The surface this binder covers is formed mostly by helices and the loops beside them, with a small contribution from strands. It mixes aromatic rings and methionines with histidines, serines and exposed backbone. It belongs to an Activator of Hsp90 ATPase homologue 1/2-like C-terminal domain-containing protein from Dyella, and the binder is a helical minibinder of 68 residues. Computation, not measurement, supplies every structure here and every verdict on whether a mutation strengthens binding, weakens it or leaves it alone.

Target sequence: MTESLVPECFTEAVHIAAPVAAVWGALASSEHMGAWMGDPSMDVRVETTWQVGTHFVVRGVHHVPFENSGVLLAFEPMKRLAYSHLSSLSGLPEEPSSYTTLDFVMEADGHGTLLSLSACGFPTESIYRHLRFYWAGTLEVFKRYVESNA

Starting binder: SLEEAIKEAIEYIKKNPGDSEKVLEYAKKFLEEHSDDYDIQVNLVIIFGEFLGGKDPELAREIQFYLI

Co-folded model of the target and the binder:
């Protein structure tokens, strides 16, 4: 049996040349999130009521359909957004141990915003490597999205 | 197999180190051929995404779209 050498959490951060309100508006928006998480042809949709404890689902279609299901864990305007994540592509059962938490924290930093993402709880090494790779790139895309559309 | 897919991806890059457009098109085809194997998808996305991103971040982004 291979012991997992996966860290419990990783953190990625980006400095965004925009006020916290603009960063929050792009992050905590189903429409914006669908726009910066993928490509327009993928029809990425974020389904949420923005109520803590309710379902938080990201779905779309690239080469195959996918659905990232979870629960909204925190919704603190201009401070923190957190939700859990389980990809339909991973093949894992819908059990508590299958979910990763994504936790975005922001604070003003001079004339801009420091946005940090902490991702914690990786059921498999593949899930850790995927999320680290995806979010390292996507945080930079998000920065450009906010700075261009703010 | 996972090991075979990894080896094939690395060998293709080694044979085509300066042709990012060719590597991108190969990567897309290879990822689509393995669309039902999550572990292969993750490894291919990372292998091709890191190589292509070293040339042009926009190319890495195209690879990232295979797993969101």

In the starting model, the binder's third helix lies along the target's Ser126, Arg129, His130 and Phe133. Its fourth helix and tail reach the target's Met37, Met42, His62, His63 and Tyr134. Each trial mutates the parent, meaning the best binder so far, and is compared with it.

Trial 1 changes Gly49 to Ser in the third helix and Tyr66 to Arg in the fourth. The variant comes out far behind in the prediction. Tyr66 packs against the target's His62 and His63, whereas arginine keeps the His63 packing and meets His62 through a backbone hydrogen bond. Ser49 presses on the target's Phe133, which glycine only grazes, and the binder's Val45 loses that ring. Either the missing aromatic face or crowding at Phe133 could be responsible.

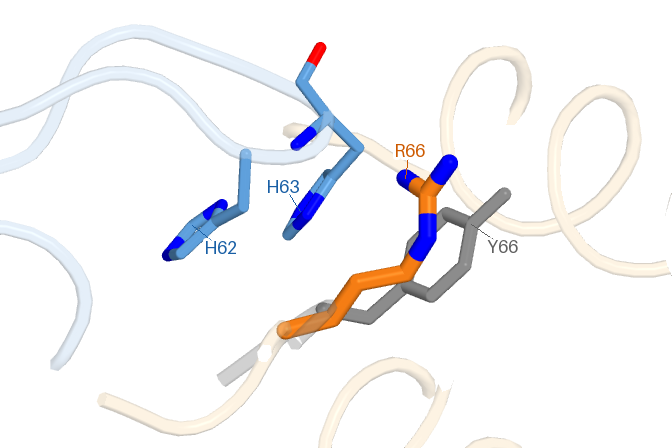
Tyr66 to Arg beside the target's His62 and His63, with the old side chain gray, the new one orange and target residues blue. The close-ups each come from a single predicted structure, whose polar contacts are dashed; a bond that most other predictions lack is treated as absent in the text.

Trial 2 takes Tyr38 to Trp and Glu50 to Gln, both in the third helix, and is expected to give a much weaker binder. Tyr38 lies against the target's Leu89, Ser90, Ser126 and Ile127 and hydrogen-bonds to His130. Tryptophan extends to the target's Ser87 and bonds to Ser126 instead. Position 50 only skims the target's Phe133 either way, so the bulkier ring and its redirected hydrogen bond are the likelier cause.

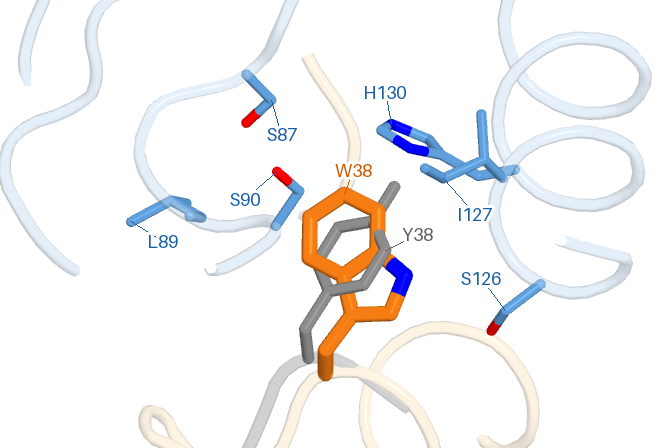
Tyr38 to Trp among the target's Ser87, Leu89, Ser90, Ser126, Ile127 and His130.

Trial 3 combines Leu31 to Tyr, Phe65 to Thr and Tyr66 to Gly. It is predicted to impair binding severely, and no reliable bound arrangement emerges. In the parent, Leu31 of the second helix just brushes the target's His63, while Phe65 and Tyr66 cover the target's Gly38, Asp39, Met42, His62 and His63. Removing these neighboring rings plausibly strips that patch, and glycine may also loosen the fourth helix.

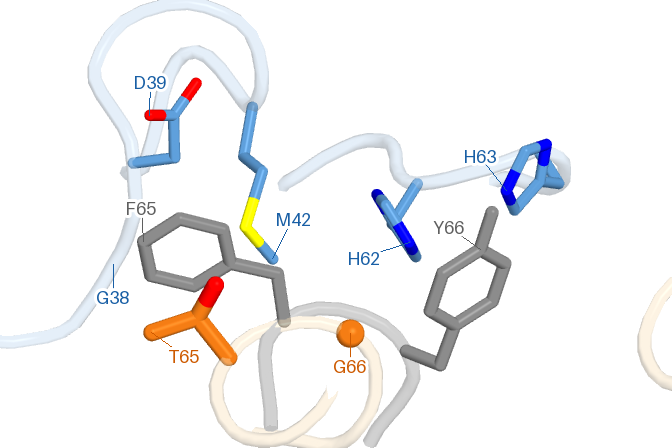
Phe65 to Thr and Tyr66 to Gly near the target's Gly38, Asp39, Met42, His62 and His63.

Trial 4 makes Asp39 to Ser, Ile46 to Gln and Leu67 to Asn. This design falls far behind in the prediction, without a dependable model of the complex. In the parent, the binder's Asp39 hydrogen-bonds to the target's Ser126, Ile46 rests on the target's Arg129 and Phe133, and Leu67 on its His130. Polar replacements for the hydrophobic pair may be costly, though the mutations cannot be separated.

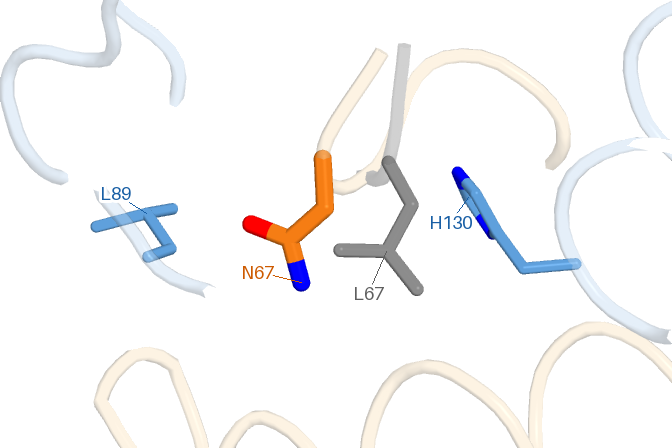
Leu67 to Asn with the target's Leu89 and His130.

Trial 5 pairs Asn43 to Arg with Phe65 to Gln, and predicted binding is about unchanged. Asn43, in the third helix, hydrogen-bonds to the target's Arg129. Arginine packs there instead, bringing like charges close. Gln65 retains the target's Met42 and His62 but releases its Gly38 and Asp39. Both positions appear tolerant, although opposing effects could be cancelling. The parent stays.

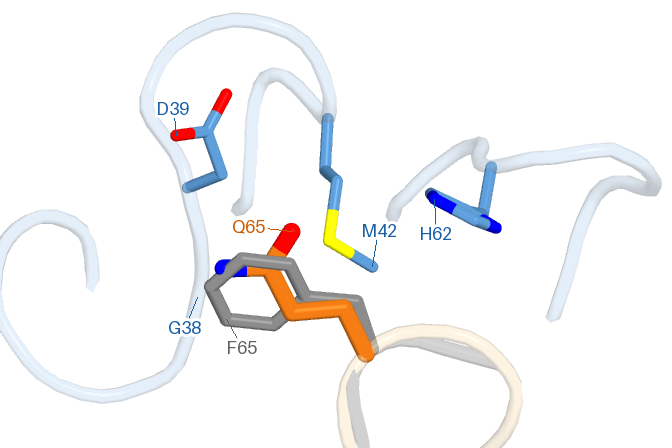
Phe65 to Gln beside the target's Gly38, Asp39, Met42 and His62.

Trial 6 changes Gln41 to Thr and Glu50 to Ser, both in the third helix. The pair is predicted to improve binding, and this variant becomes the parent. Thr41 gives up glutamine's hydrogen bond to the target's His63, and Ser50 remains at the fringe of the target's Phe133. Elsewhere, the binder's Tyr38 gains packing on the target's His130, and Val42 shifts from the target's Ser126 to Arg129. The helix may sit more comfortably, but the mutated residues' own contacts do not explain the gain.

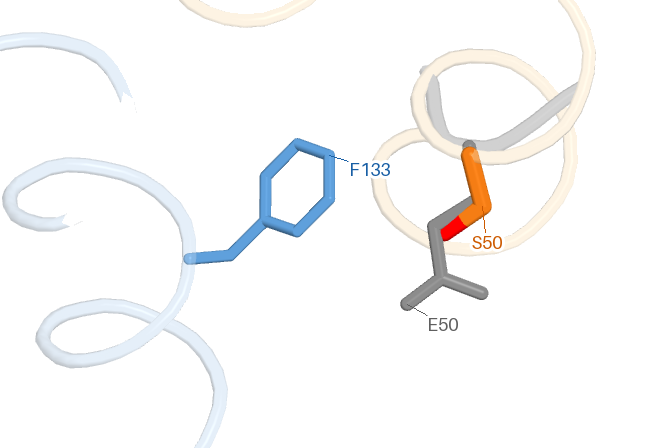
Glu50 to Ser near the target's Phe133.

Trial 7 introduces Ala5 to Val and Phe65 to Tyr, and comes out level with the parent in the prediction. Position 5, in the first helix, stays away from the target. Tyr65 covers the target's Gly38, Asp39, Met42 and His62 just as phenylalanine does, suggesting that the added hydroxyl fits but contributes little. Neither mutation is kept.

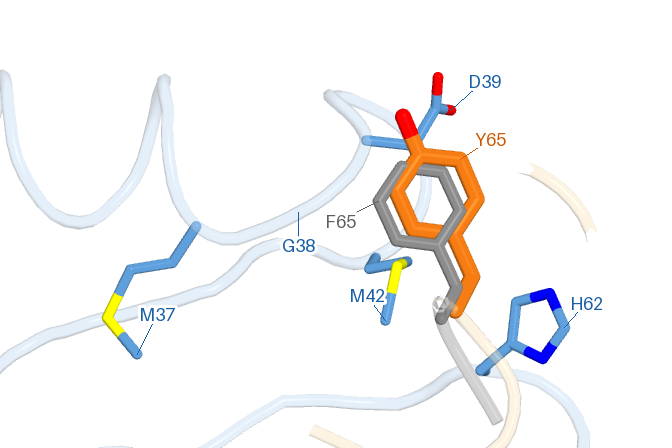
Phe65 to Tyr among the target's Met37, Gly38, Asp39, Met42 and His62.

Trial 8 takes Val42 to Pro and Ser50 to Met, and a far weaker binder is expected. Pro42 still touches the target's Arg129 and His130, while Met50 has no steady partner. However, the binder's Tyr38 loses its hydrogen bond to the target's His130, and Val45 and Ile46 lose packing on the target's Phe133 and Arg129, respectively. Proline lacks the amide hydrogen that a helix relies on, so distortion of the third helix is a reasonable inference.

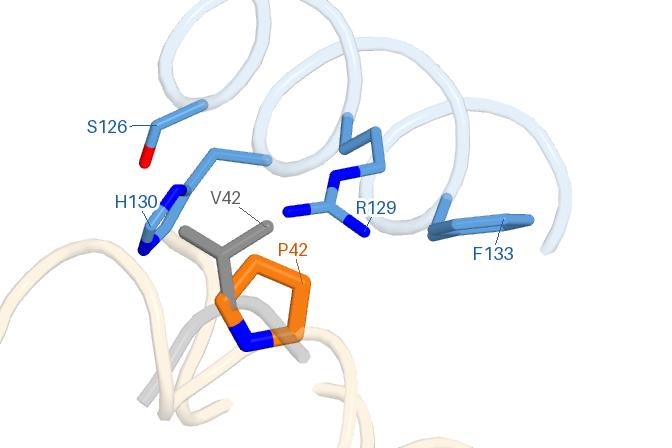
Val42 to Pro beside the target's Ser126, Arg129, His130 and Phe133.

Trial 9 joins Gly18 to Asp with Phe65 to Tyr. Binding is predicted to stay much the same, and the parent is retained. Position 18 lies in a loop clear of the target, and Tyr65 again reproduces phenylalanine's packing. Together with trial 7, this suggests that the rings are interchangeable here.

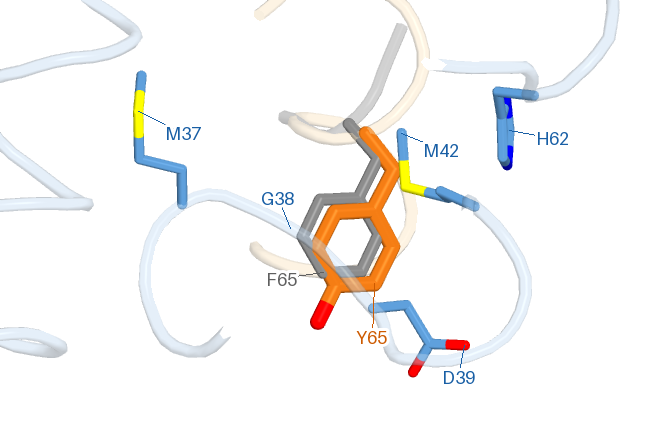
Phe65 to Tyr with the target's Met37, Gly38, Asp39, Met42 and His62.

Trial 10 makes Ser20 to Ala, Phe30 to Met and Val45 to Ala. The variant comes out ahead in the prediction and becomes the parent. Positions 20 and 30, in the second helix, make no lasting target contact. Ala45 still meets the target's Phe133, and the fourth helix engages further: Ile63 reaches that same ring, Gln64 packs on the target's Gly137, and Phe65 gains a backbone hydrogen bond with the target's His62. A smaller residue at 45 may allow a closer approach, but the second-helix mutations could equally contribute through the binder's fold.

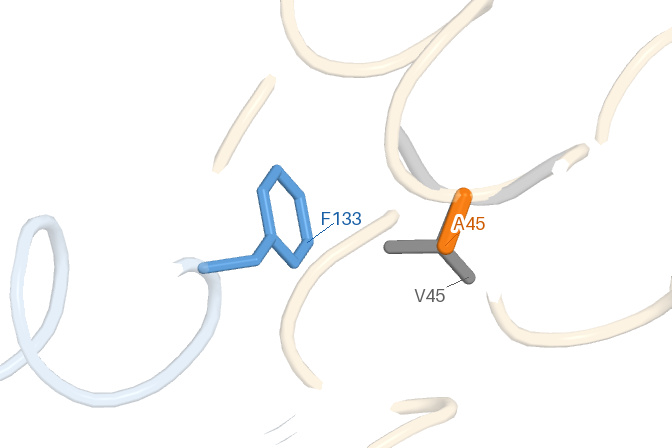
Val45 to Ala against the target's Phe133.

Trial 11 combines Glu58 to Lys, Leu67 to Arg and Ile68 to Gln. It is predicted to impair binding greatly and yields no trustworthy complex. In the parent, Glu58 of the fourth helix has no steady partner, Leu67 lies on the target's His130 and Phe133, and the terminal Ile68 nestles against the target's Met37, Phe66 and Tyr134. Charged and polar groups are probably a poor match for these largely nonpolar surroundings.

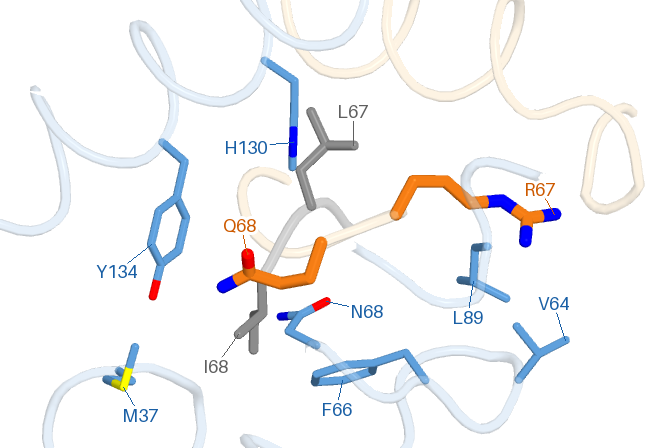
Ile68 to Gln and Leu67 to Arg near the target's Met37, Phe66, His130 and Tyr134.

Trial 12 changes Glu58 to Ala and Ile68 to Leu, with essentially no change in predicted binding. Position 58 remains out of contact. Leu68 keeps the target's Met37, Phe66 and Tyr134 and adds its Met42, while losing the backbone hydrogen bond to its Asn68. This pocket seems to accept either aliphatic isomer. The parent stands.

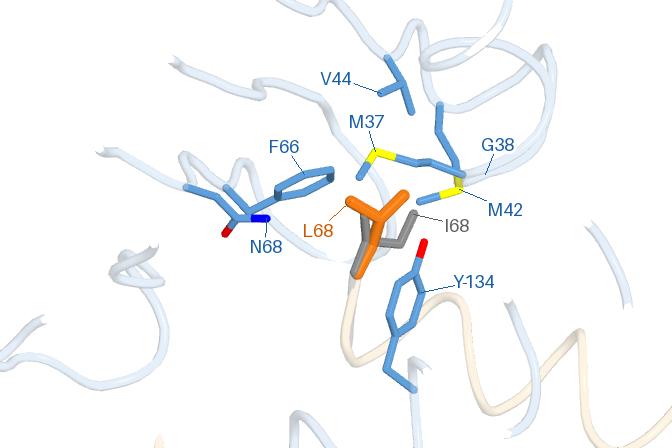
Ile68 to Leu among the target's Met37, Met42, Phe66, Asn68 and Tyr134.

Trial 13 pairs Ser35 to Asn with Tyr38 to Phe, and lands far behind in the prediction. Asn35, in the loop before the third helix, packs on the target's Val64, which serine scarcely reaches. Phe38 preserves tyrosine's packing but has no hydroxyl to bond with the target's His130, and the binder's Ala45 and Ile63 slip off the target's Phe133. Tryptophan also forfeits that hydrogen bond in trial 2, which points to its importance, although neither mutation is tested alone.

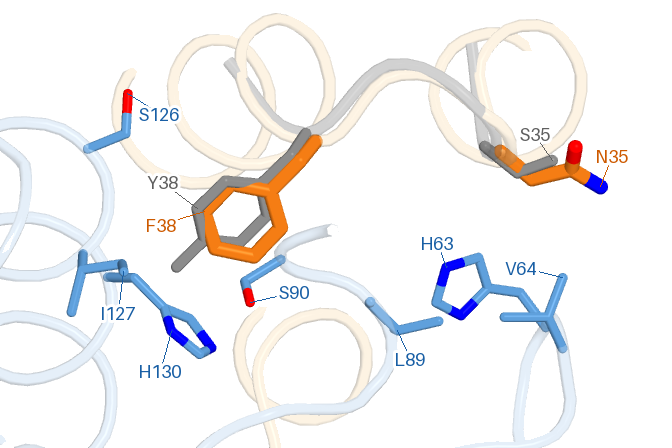
Tyr38 to Phe and Ser35 to Asn near the target's His63, Val64, Leu89, Ser90, Ile127 and His130.

Trial 14 takes Ile46 to Gln and Gly49 to Trp, and is expected to give a weaker binder. Gln46 exchanges packing on the target's Arg129 and Phe133 for a hydrogen bond to Arg129, while the binder's Asn43 loses its own bond to that arginine. Trp49 packs on the target's Phe133, apparently without compensating. As in trial 1, enlarging position 49 accompanies a loss, though the missing isoleucine may matter as much.

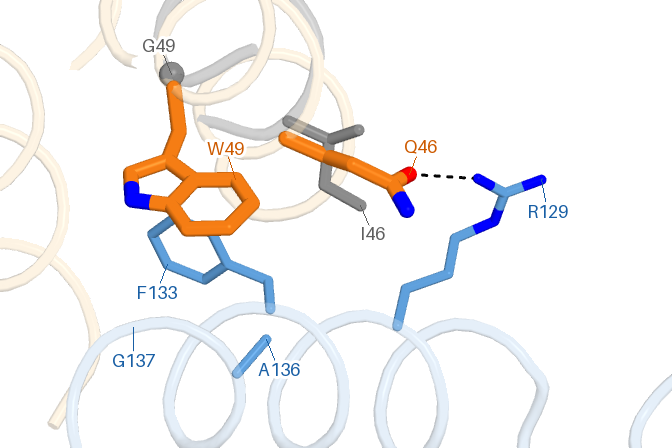
Ile46 to Gln and Gly49 to Trp beside the target's Arg129, Phe133, Ala136 and Gly137.

Trial 15 makes Tyr38 to Ser and Ile68 to Trp. Binding is predicted to suffer badly, and the binder finds no convincing placement. Serine is too short to replace tyrosine's coverage of the target's Leu89, Ile127 and His130. Tryptophan may be too large for the space that isoleucine fills among the target's Met37, Phe66 and Tyr134. Either could account for the loss.

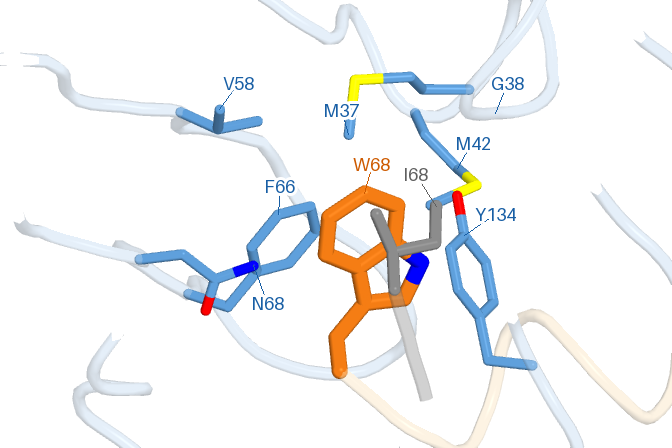
Ile68 to Trp among the target's Met37, Met42, Phe66, Asn68 and Tyr134.

Trial 16 combines Ser35 to Arg, Asn43 to Thr and Leu67 to Ser, and comes out behind in the prediction. Arg35 gains packing on the target's Val64, and Thr43 preserves the hydrogen bond to the target's Arg129. Ser67 still touches and hydrogen-bonds to the target's His130 but lacks leucine's contact with Phe133. The binder's Tyr38 now bonds to that histidine only by way of backbone. Reduced hydrophobic cover at 67 is one plausible cause.

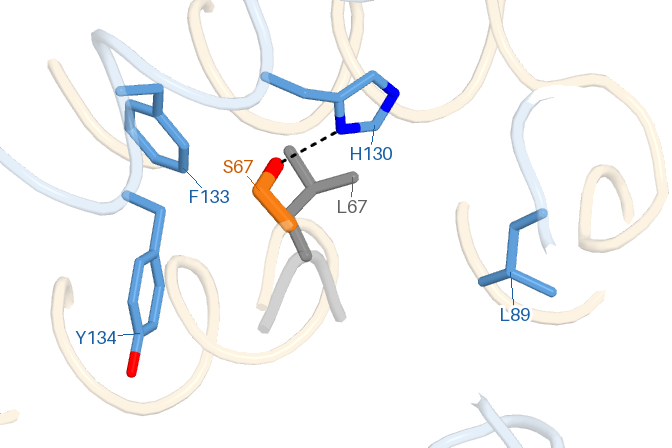
Leu67 to Ser near the target's Leu89, His130, Phe133 and Tyr134.

Trial 17 changes Ala45 to Met, Leu67 to Ile and Ile68 to Leu. A much weaker binder is expected. Met45 spreads from the target's Phe133 onto His130, Ile67 loses Phe133, and Leu68 adds the target's Met42 and Val44. The binder's Arg61 also loses its hydrogen bonds to the backbone of the target's Trp36 and Met37. Since Leu68 is tolerated in trial 12, suspicion falls on bulk at 45 or altered branching at 67, either of which might displace the fourth helix.

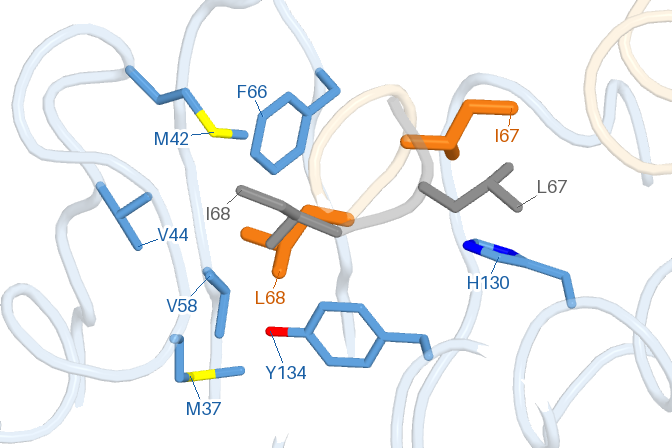
Ile68 to Leu and Leu67 to Ile among the target's Met37, Met42, Val44, Phe66, His130 and Tyr134.

Trial 18 pairs Asp39 to Leu with Arg61 to Leu, and is predicted to impair binding sharply. Leu39 cannot form aspartate's hydrogen bond to the target's Ser126. Leu61, in the fourth helix, keeps arginine's packing on the target's Val141 but none of its hydrogen bonds to Thr138 or the backbone of Trp36 and Met37. A new salt bridge between the binder's Glu58 and the target's Arg144 does not rescue the design. At least one of these sites probably needs a polar side chain.

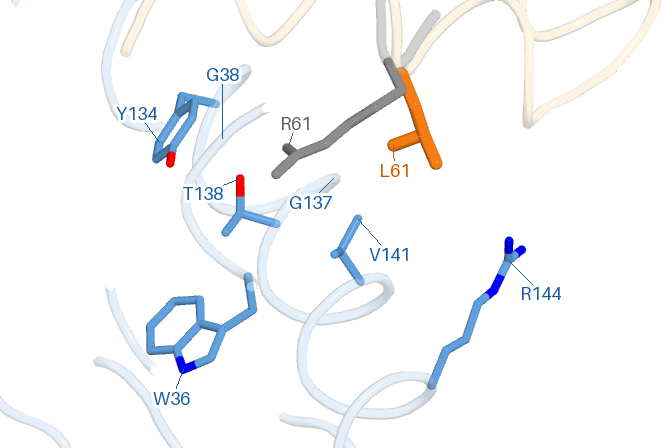
Arg61 to Leu near the target's Trp36, Thr138, Val141 and Arg144.

The best design overall is that of trial 10, carrying Ser20 to Ala, Phe30 to Met, Gln41 to Thr, Val45 to Ala and Glu50 to Ser. It comes out far ahead of the starting binder in the prediction, with a confidently modelled interface.

Final binder: SLEEAIKEAIEYIKKNPGDAEKVLEYAKKMLEEHSDDYDITVNLAIIFGSFLGGKDPELAREIQFYLI

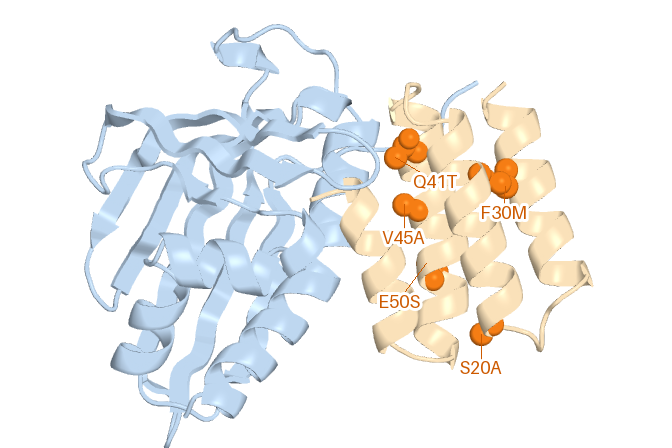
The whole final complex, with the target pale blue, the binder pale orange and side chains that differ from the start shown as orange spheres.

What the predictions favor is a close fit around the target's His130 and Phe133, framed by specific hydrogen bonds, although grouped mutations make each preference an inference. On the binder's third helix, they favor tyrosine at 38, offering both a ring and a hydroxyl to the target's His130, and aspartate at 39 for the target's Ser126. Val42 and Ile46 supply aliphatic packing, with small residues at 45 and 49 beside the target's Phe133. Toward the binder's C-terminus, they favor arginine at 61 for the target's exposed backbone, tyrosine at 66 against its His62 and His63, leucine at 67, and isoleucine or leucine at 68. Position 65 is more permissive, accepting phenylalanine, tyrosine and apparently glutamine.

The predictions argue against proline within the third helix, added bulk beside the target's Phe133, polar replacements at binder positions 46, 67 and 68, and hydrophobic replacements for the binder's hydrogen-bonding Asp39 and Arg61.